Side-chain preferences of a minibinder against nucleoid-associated protein CLV33_10231

Methionine was the signature residue of the site on the target, nucleoid-associated protein CLV33_10231, recurring in both its helices and its loops. The binder was a 68-residue miniprotein with two helices. All structures and effects described here were computed, and none was confirmed by experiment.

Target sequence: MFGDMMSMMGKLKETQKRVEETKRRLDKVLVDEESNDGKLKITLTANRTIKSIEIDDELLEDKEQLEDYLILTLNKAIAKATKVNETELAAVAKEGMPNIPGMDMFK

Starting binder sequence: MSERERLYLRVARVADRFARSVRRKLRALIRAGEGKSALANAYRAYIRAIEMRRREMLRLAREEAARS

Predicted starting complex, target first:
Amino acid sequence: MFGDMMSMMGKLKETQKRVEETKRRLDKVLVDEESNDGKLKITLTANRTIKSIEIDDELLEDKEQLEDYLILTLNKAIAKATKVNETELAAVAKEGMPNIPGMDMFK
Amino acid sequence: MSERERLYLRVARVADRFARSVRRKLRALIRAGEGKSALANAYRAYIRAIEMRRREMLRLAREEAARS
């Protein structure tokens, strides 16, 4: 009876700690994305901090083309990094979910 | 009041304080735009779990009181 409440309190505290540890680890997880033709390459962290941008010299010849490449490739990169981020954090959160009889019927 | 009734009520108060703490954390996530995050969903699950335990303790306290 008291043990159930103390167990939940402890499990939540451990889950919060693991989430924070995972957030810090995701700063070191690199995600690569590129334009369809490979002329624009972006590397960012799973926390969406951009680390590098590599631009083929051909793209420098047309400002509007480069801007279009940037919009498309950056949005792709952010989406890919976000998927990695959310997958990692969801796994940690799921491991920390309380185990309550009857809760399974809401999954 | 019996010792058992007093114990059930004490656990319910601990559960209430715990639930309030988790609700504050959830509200902070919502204000930060993370209300649909996996962590926010975990907090919601914990709030439900804590409230189930609190209601059970209150029920047991009422049953114990009815015996005296």

In the starting model, binder helix 1 lay along the target's N-terminal region, with Phe18 among target Met5, Met8, Met9 and Leu12. On helix 2, Tyr43 and Tyr46 combined nonpolar contact with hydrogen bonds to the target. Each variant carried one replacement in the binder and was compared with the working design, meaning the best design up to that point.

The replacement A49V, in helix 2, was predicted to leave binding essentially unchanged. Alanine touched target Pro98 and Ile100, and valine kept both while also reaching Met8. The extra methyl groups apparently fitted without adding much, and alanine was retained.

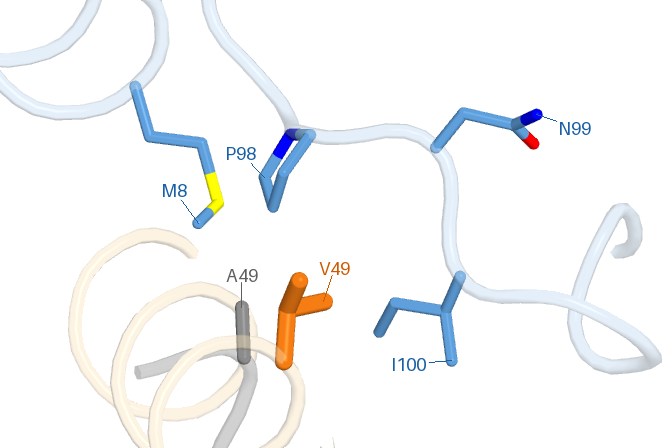
A49V beside target Met8, Pro98 and Ile100, with the old side chain gray, the new one orange and target residues blue. Throughout, dashed lines are the polar contacts of just the one model drawn; the text follows the consensus of the predictions, so the two can differ.

R48W, one position earlier, was predicted to weaken binding. Arginine had rested against target Met103, whereas tryptophan met Ile100, Met105 and Phe106. Elsewhere, binder Phe18 gained target Met6 but lost Met8 and Leu12, so accommodating the bulky indole may have come at the expense of packing on helix 1.

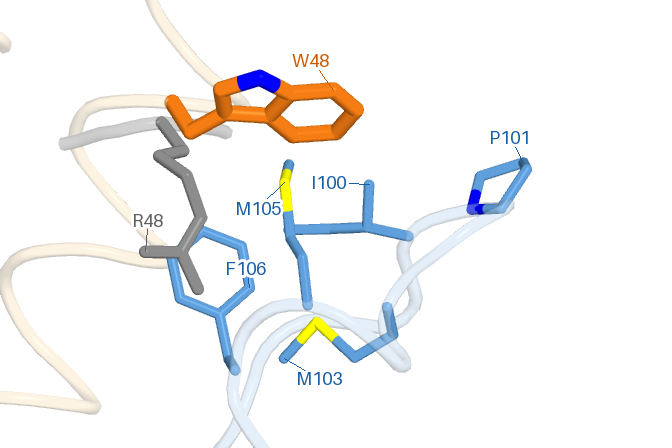
R48W with target Ile100, Met103, Met105 and Phe106.

The helix 2 variant R53L was predicted to bind far worse. Arginine had formed a salt bridge with target Asp4 and lain against Met5 and Met8. Leucine has neither its reach nor its polar tip, but the variant could not be placed reliably, so its own contacts were unknown.

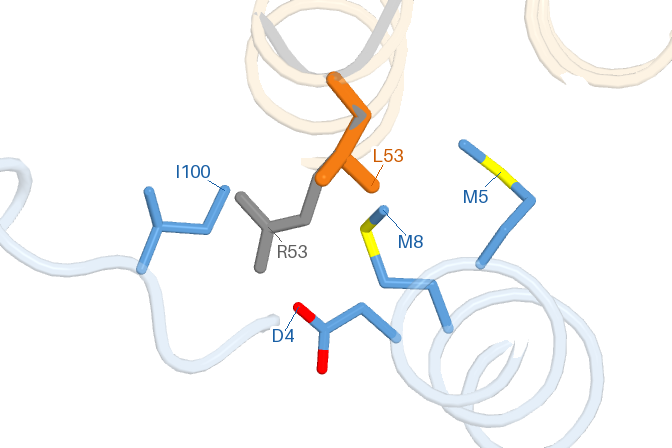
R53L laid onto the earlier design's pose, near target Asp4, Met5 and Met8.

R53V was predicted to destabilize the complex. A short, branched valine could not reproduce arginine's pairing with target Asp4, although the binding arrangement was again too uncertain to establish a cause. The starting sequence remained the working design.

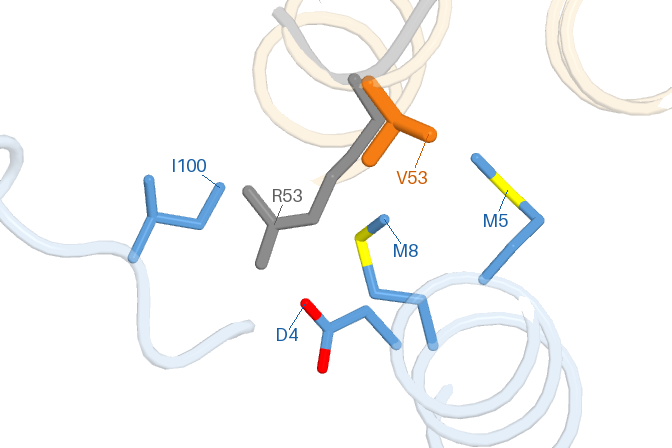
R53V superimposed on the earlier design's pose, near target Asp4, Met5 and Met8.

A15Y, in helix 1, was predicted to strengthen binding and entered the working design. Alanine had touched target Met5. In a shifted pose, tyrosine lay against target Ile100 and Phe106 and hydrogen-bonded to the backbone of Pro101, while binder Leu7, Tyr8 and Val11 left the target's N-terminus for Met103 or Phe106. A ring with a hydroxyl plausibly suited this mixture of nonpolar side chains and accessible backbone.

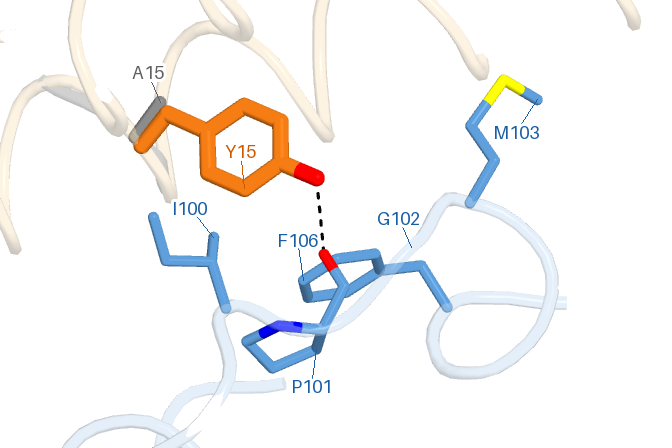
A15Y with target Ile100, Pro101 and Phe106, the old binder laid onto the new pose.

With R10L, also in helix 1, the design was predicted to bind worse. Arginine had only grazed target Phe106, and leucine found no consistent partner. Binder Leu7 and Tyr8 lost target Met103, and binder Val14 lost target Phe106, suggesting an indirect cost that the contacts at position 10 did not explain.

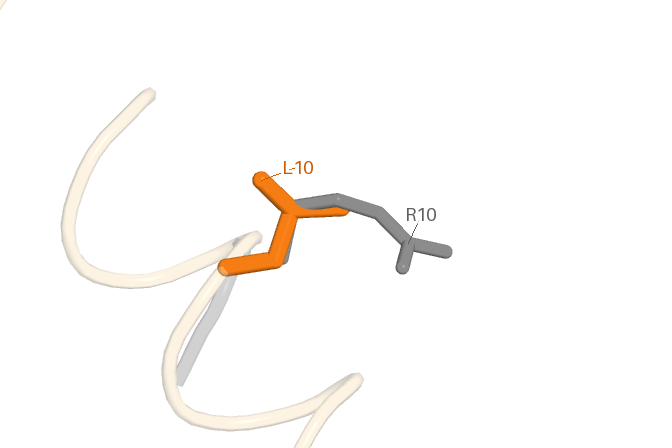
R10L, the old binder laid onto the new pose, with no target residue near enough to draw.

A49F was predicted to destabilize the complex severely. Alanine by now only brushed target Ile100, while phenylalanine engaged Met8, Pro98 and Ile100. However, the pose shifted, and helix 1 gave up contacts with target Met103 and Phe106. Given the earlier tolerance of valine, this position seemed to have room for a small side chain but not for a ring.

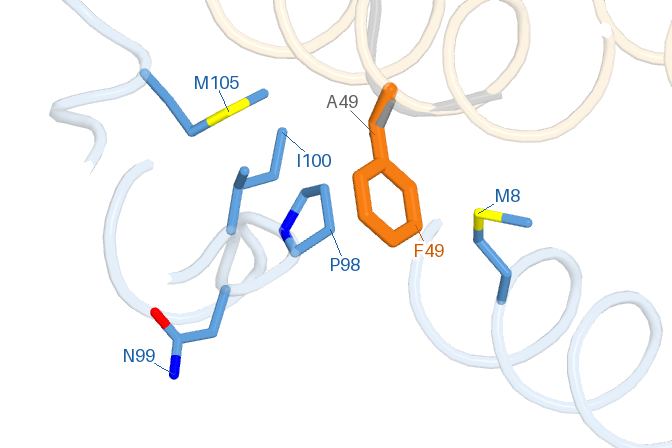
A49F with target Met8, Pro98 and Ile100, the old binder overlaid on the new pose.

The helix 1 replacement V14G was predicted to stabilize the complex and was carried forward with Tyr15. Valine had sat against target Phe106, which glycine scarcely reached. Binder Phe18 gained target Pro101 and Phe106, and binder Ala49 settled against target Ile100, although that residue lost its contact with binder Tyr15 and its backbone hydrogen bond with binder Arg53. Glycine usually costs helix stability, but here removing a side chain may have let neighbouring groups approach the target.

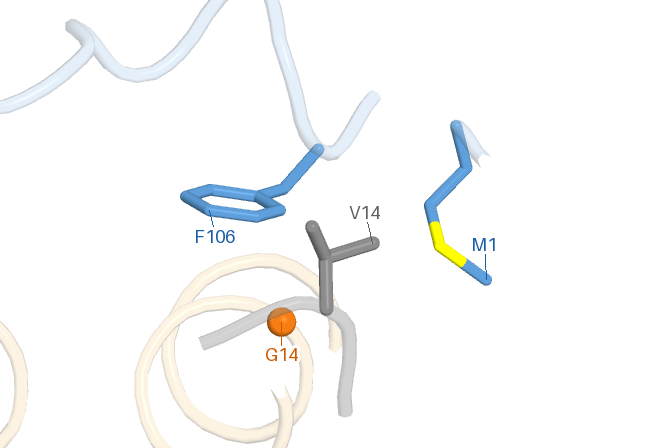
V14G with target Met1 and Phe106.

R53Y was predicted to weaken binding greatly. In this working design, arginine touched target Ile100 and hydrogen-bonded to the backbone of Pro101. Tyrosine kept both interactions and added Asp4 and Met8, but the pose moved and binder Leu7, Tyr8 and Val11 lost target Met103. Together with the leucine and valine results, this suggested that arginine's flexible length or charge mattered even without a salt bridge.

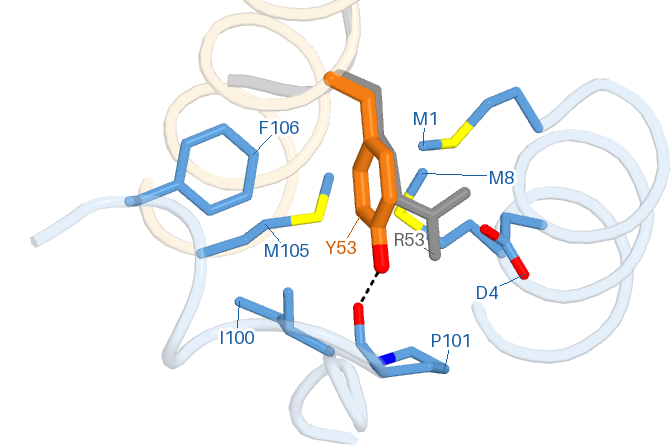
R53Y with target Asp4, Met8, Ile100 and Pro101, the old binder laid onto the new pose.

The variant K25I, in helix 1, was predicted to bind much worse. Lysine had stretched across target Met9 and Leu12, whereas isoleucine reached only Leu12, and binder Phe18 lost target Phe106. A close approach of like charges, between binder Glu34 and target Glu20, also disappeared, but apparently did not compensate for the shorter, uncharged side chain.

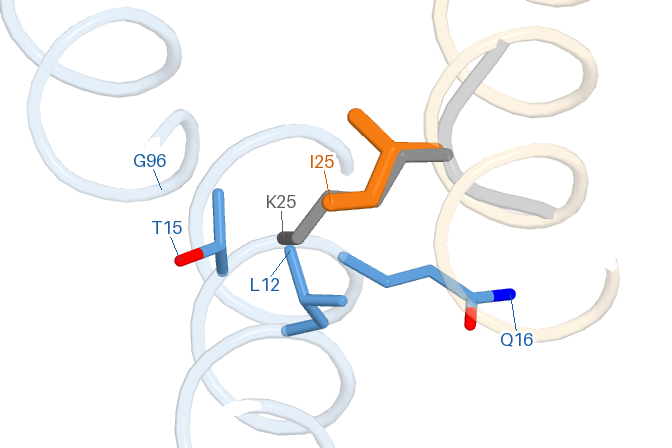
K25I with target Leu12, Thr15 and Gln16, the old binder overlaid on the new pose.

R48V was predicted to strengthen binding, and it joined Gly14 and Tyr15 in the working design. Arginine no longer had a steady partner, while valine rested on target Ile100. The pose shifted, with helix 1 leaving target Met103 and returning to Met1 and Phe2. Tryptophan had also reached Ile100, in an earlier background, so compactness probably mattered as well as nonpolar character.

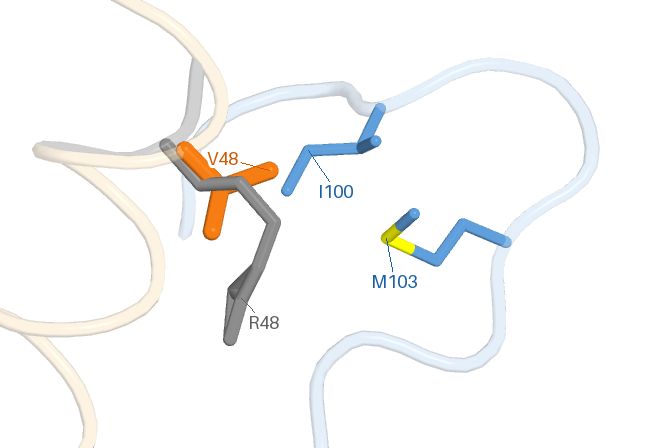
R48V with target Ile100 and Met103, the old binder laid onto the new pose.

F18M was predicted to destabilize the complex markedly. Phenylalanine had spanned target Met8, Met9 and Leu12, and methionine held the first two but not Leu12. Binder Tyr46 also traded target Met97 for Lys11. A flexible chain seemed a poor substitute for a broad, rigid ring on this nonpolar patch.

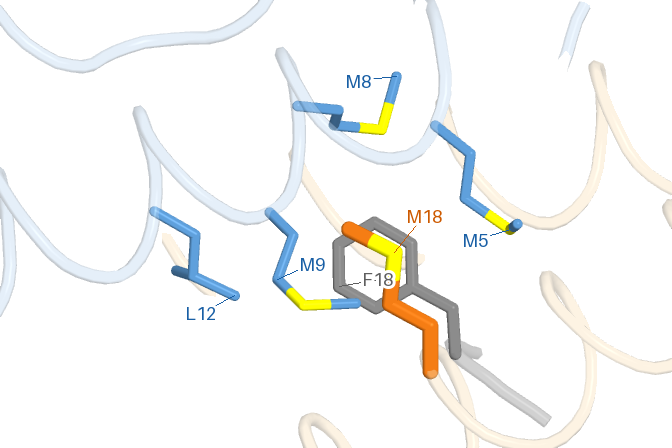
F18M with target Met5, Met8, Met9 and Leu12.

The helix 2 variant N41F was predicted to bind about as well as the working design and was not adopted. Asparagine had made marginal contact with target Met97, while phenylalanine covered Met97 and Phe106. The contacts did not reveal why this added nonpolar surface brought no benefit.

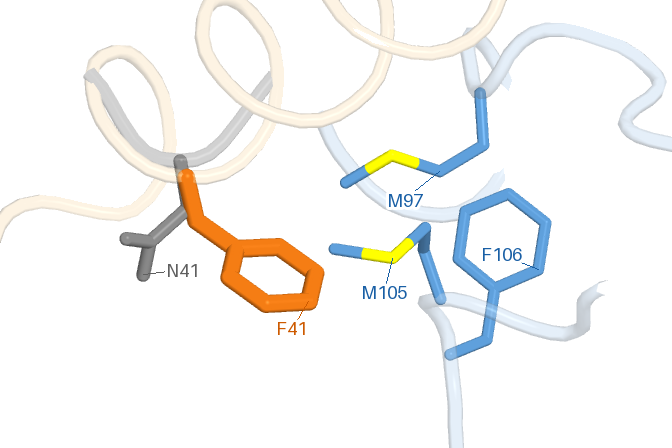
N41F with target Met97, Met105 and Phe106.

F18I was predicted to weaken binding. In a shifted pose, isoleucine retained target Met8 but exchanged Met9 and Leu12 for Met5 and Pro101, and helix 1 lost contacts with target Met1 and Phe2. As with methionine, being hydrophobic was apparently not enough to hold target Leu12.

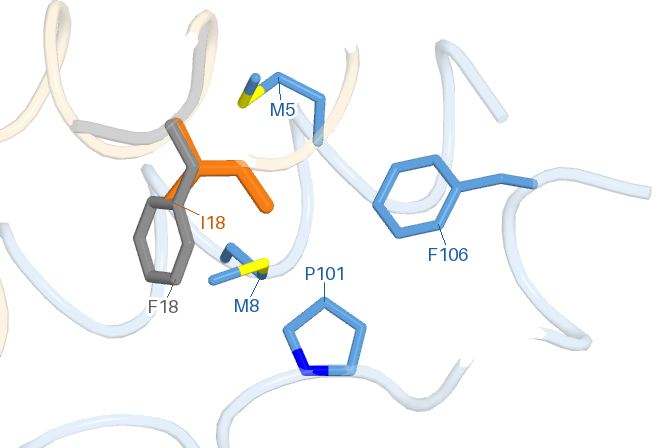
F18I with target Met5, Met8 and Pro101, the old binder overlaid on the new pose.

With F18L, the design was predicted to bind worse. Leucine touched target Met5 and Pro101 in place of Met8, Met9 and Leu12, and binder Arg53 lost target Met8. Each of these nonaromatic replacements had thus lost Leu12, supporting the inference that the ring's shape suited the site.

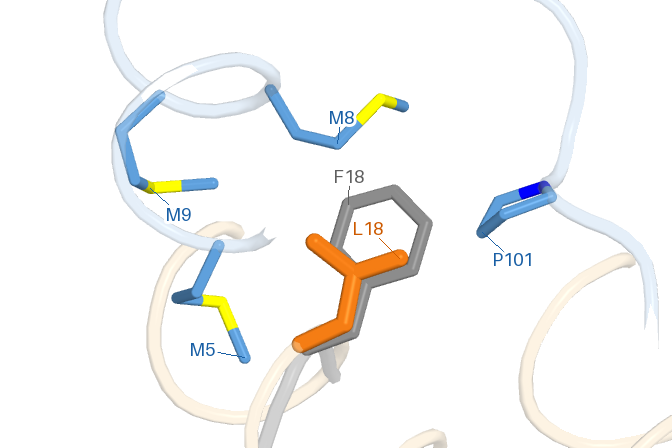
F18L with target Met5, Met8, Met9 and Pro101, the old binder laid onto the new pose.

Y46L was predicted to weaken binding sharply. Tyrosine had bridged two segments of the target, touching Met8 and Leu12 on one side and Met97 and Pro98 on the other, with a hydrogen bond to the backbone of Gly96. Leucine kept only Met8 and Leu12. Binder Tyr43 also lost its packing against target Gln16, so removing the bridge probably loosened its surroundings.

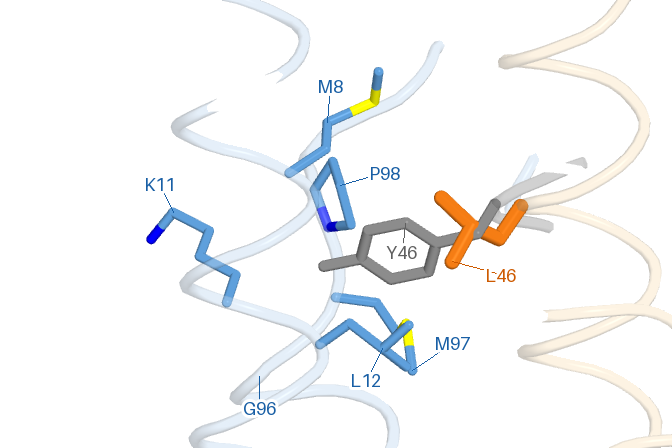
Y46L with target Met8, Leu12, Gly96, Met97 and Pro98.

The variant Y43Q was predicted to bind far worse. Tyrosine had lain against target Leu12 and Gln16 and hydrogen-bonded to the latter. Glutamine can also form hydrogen bonds, which pointed to the ring's surface or reach as the missing feature, but no dependable pose was obtained to check this.

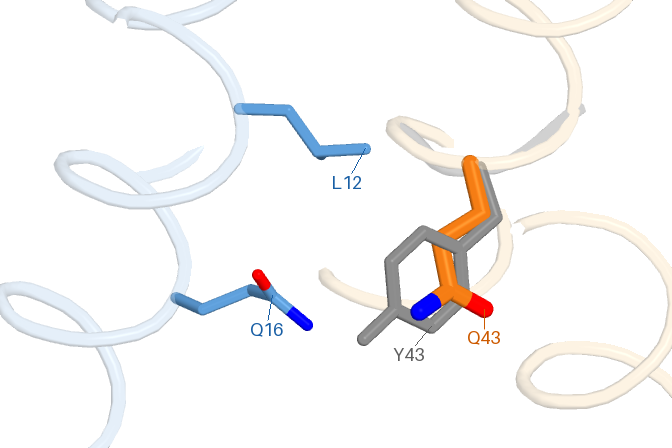
Y43Q laid onto the earlier design's pose, with target Leu12 and Gln16.

R53L, now made in the working design containing Gly14, Tyr15 and Val48, was predicted to destabilize the complex strongly. Arginine had contacted target Met8, whereas leucine met Ile100 in a shifted pose, and binder Arg10 lost target Phe2. No salt bridge to Asp4 was present to lose, so that interaction alone could not explain the preference for arginine.

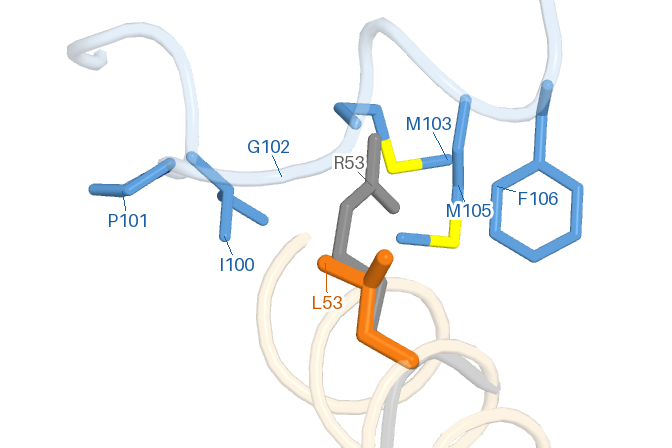
R53L with target Ile100, Pro101 and Met103, the old binder overlaid on the new pose.

V22L, in helix 1, was predicted to weaken binding. Both side chains touched target Leu12, so the contacts left the difference unexplained, though the larger leucine may have crowded the site.

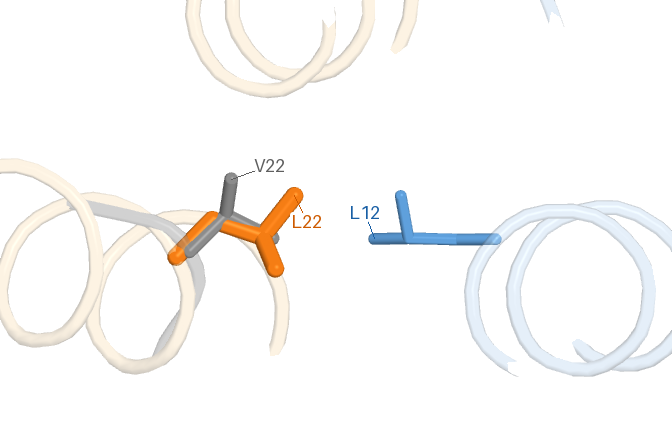
V22L with target Leu12.

The best design overall combined V14G, A15Y and R48V. It was predicted to bind far better than the starting design, and its interface was modelled with confidence.

Final binder sequence: MSERERLYLRVARGYDRFARSVRRKLRALIRAGEGKSALANAYRAYIVAIEMRRREMLRLAREEAARS

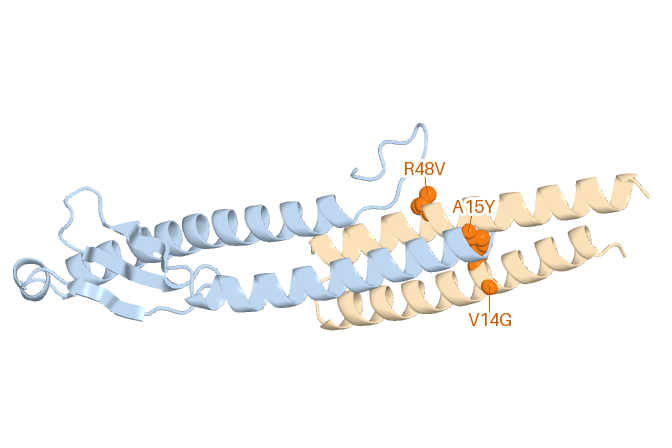
The whole final complex, with the target pale blue, the binder pale orange and the side chains that differ from the start as orange spheres.

The predictions favored an aromatic core around target Leu12. Binder Phe18 covered it together with target Met8 and Met9, binder Tyr43 added a hydrogen bond to target Gln16, and binder Tyr46 reached across to target Gly96, Met97 and Pro98. Around this core, they favored tyrosine at binder position 15, which ended against target Met5, and the long, positively charged side chains of binder Lys25 and Arg53. Small or compact residues were preferred at other binder positions: glycine at 14, valine at 22, valine at 48 against target Ile100, and alanine or valine at 49. The predictions argued against removing the core rings, replacing binder Arg10, Lys25 or Arg53 with hydrophobic residues, enlarging position 22, and placing large aromatics at 48 or 49, even where these reached more of the target.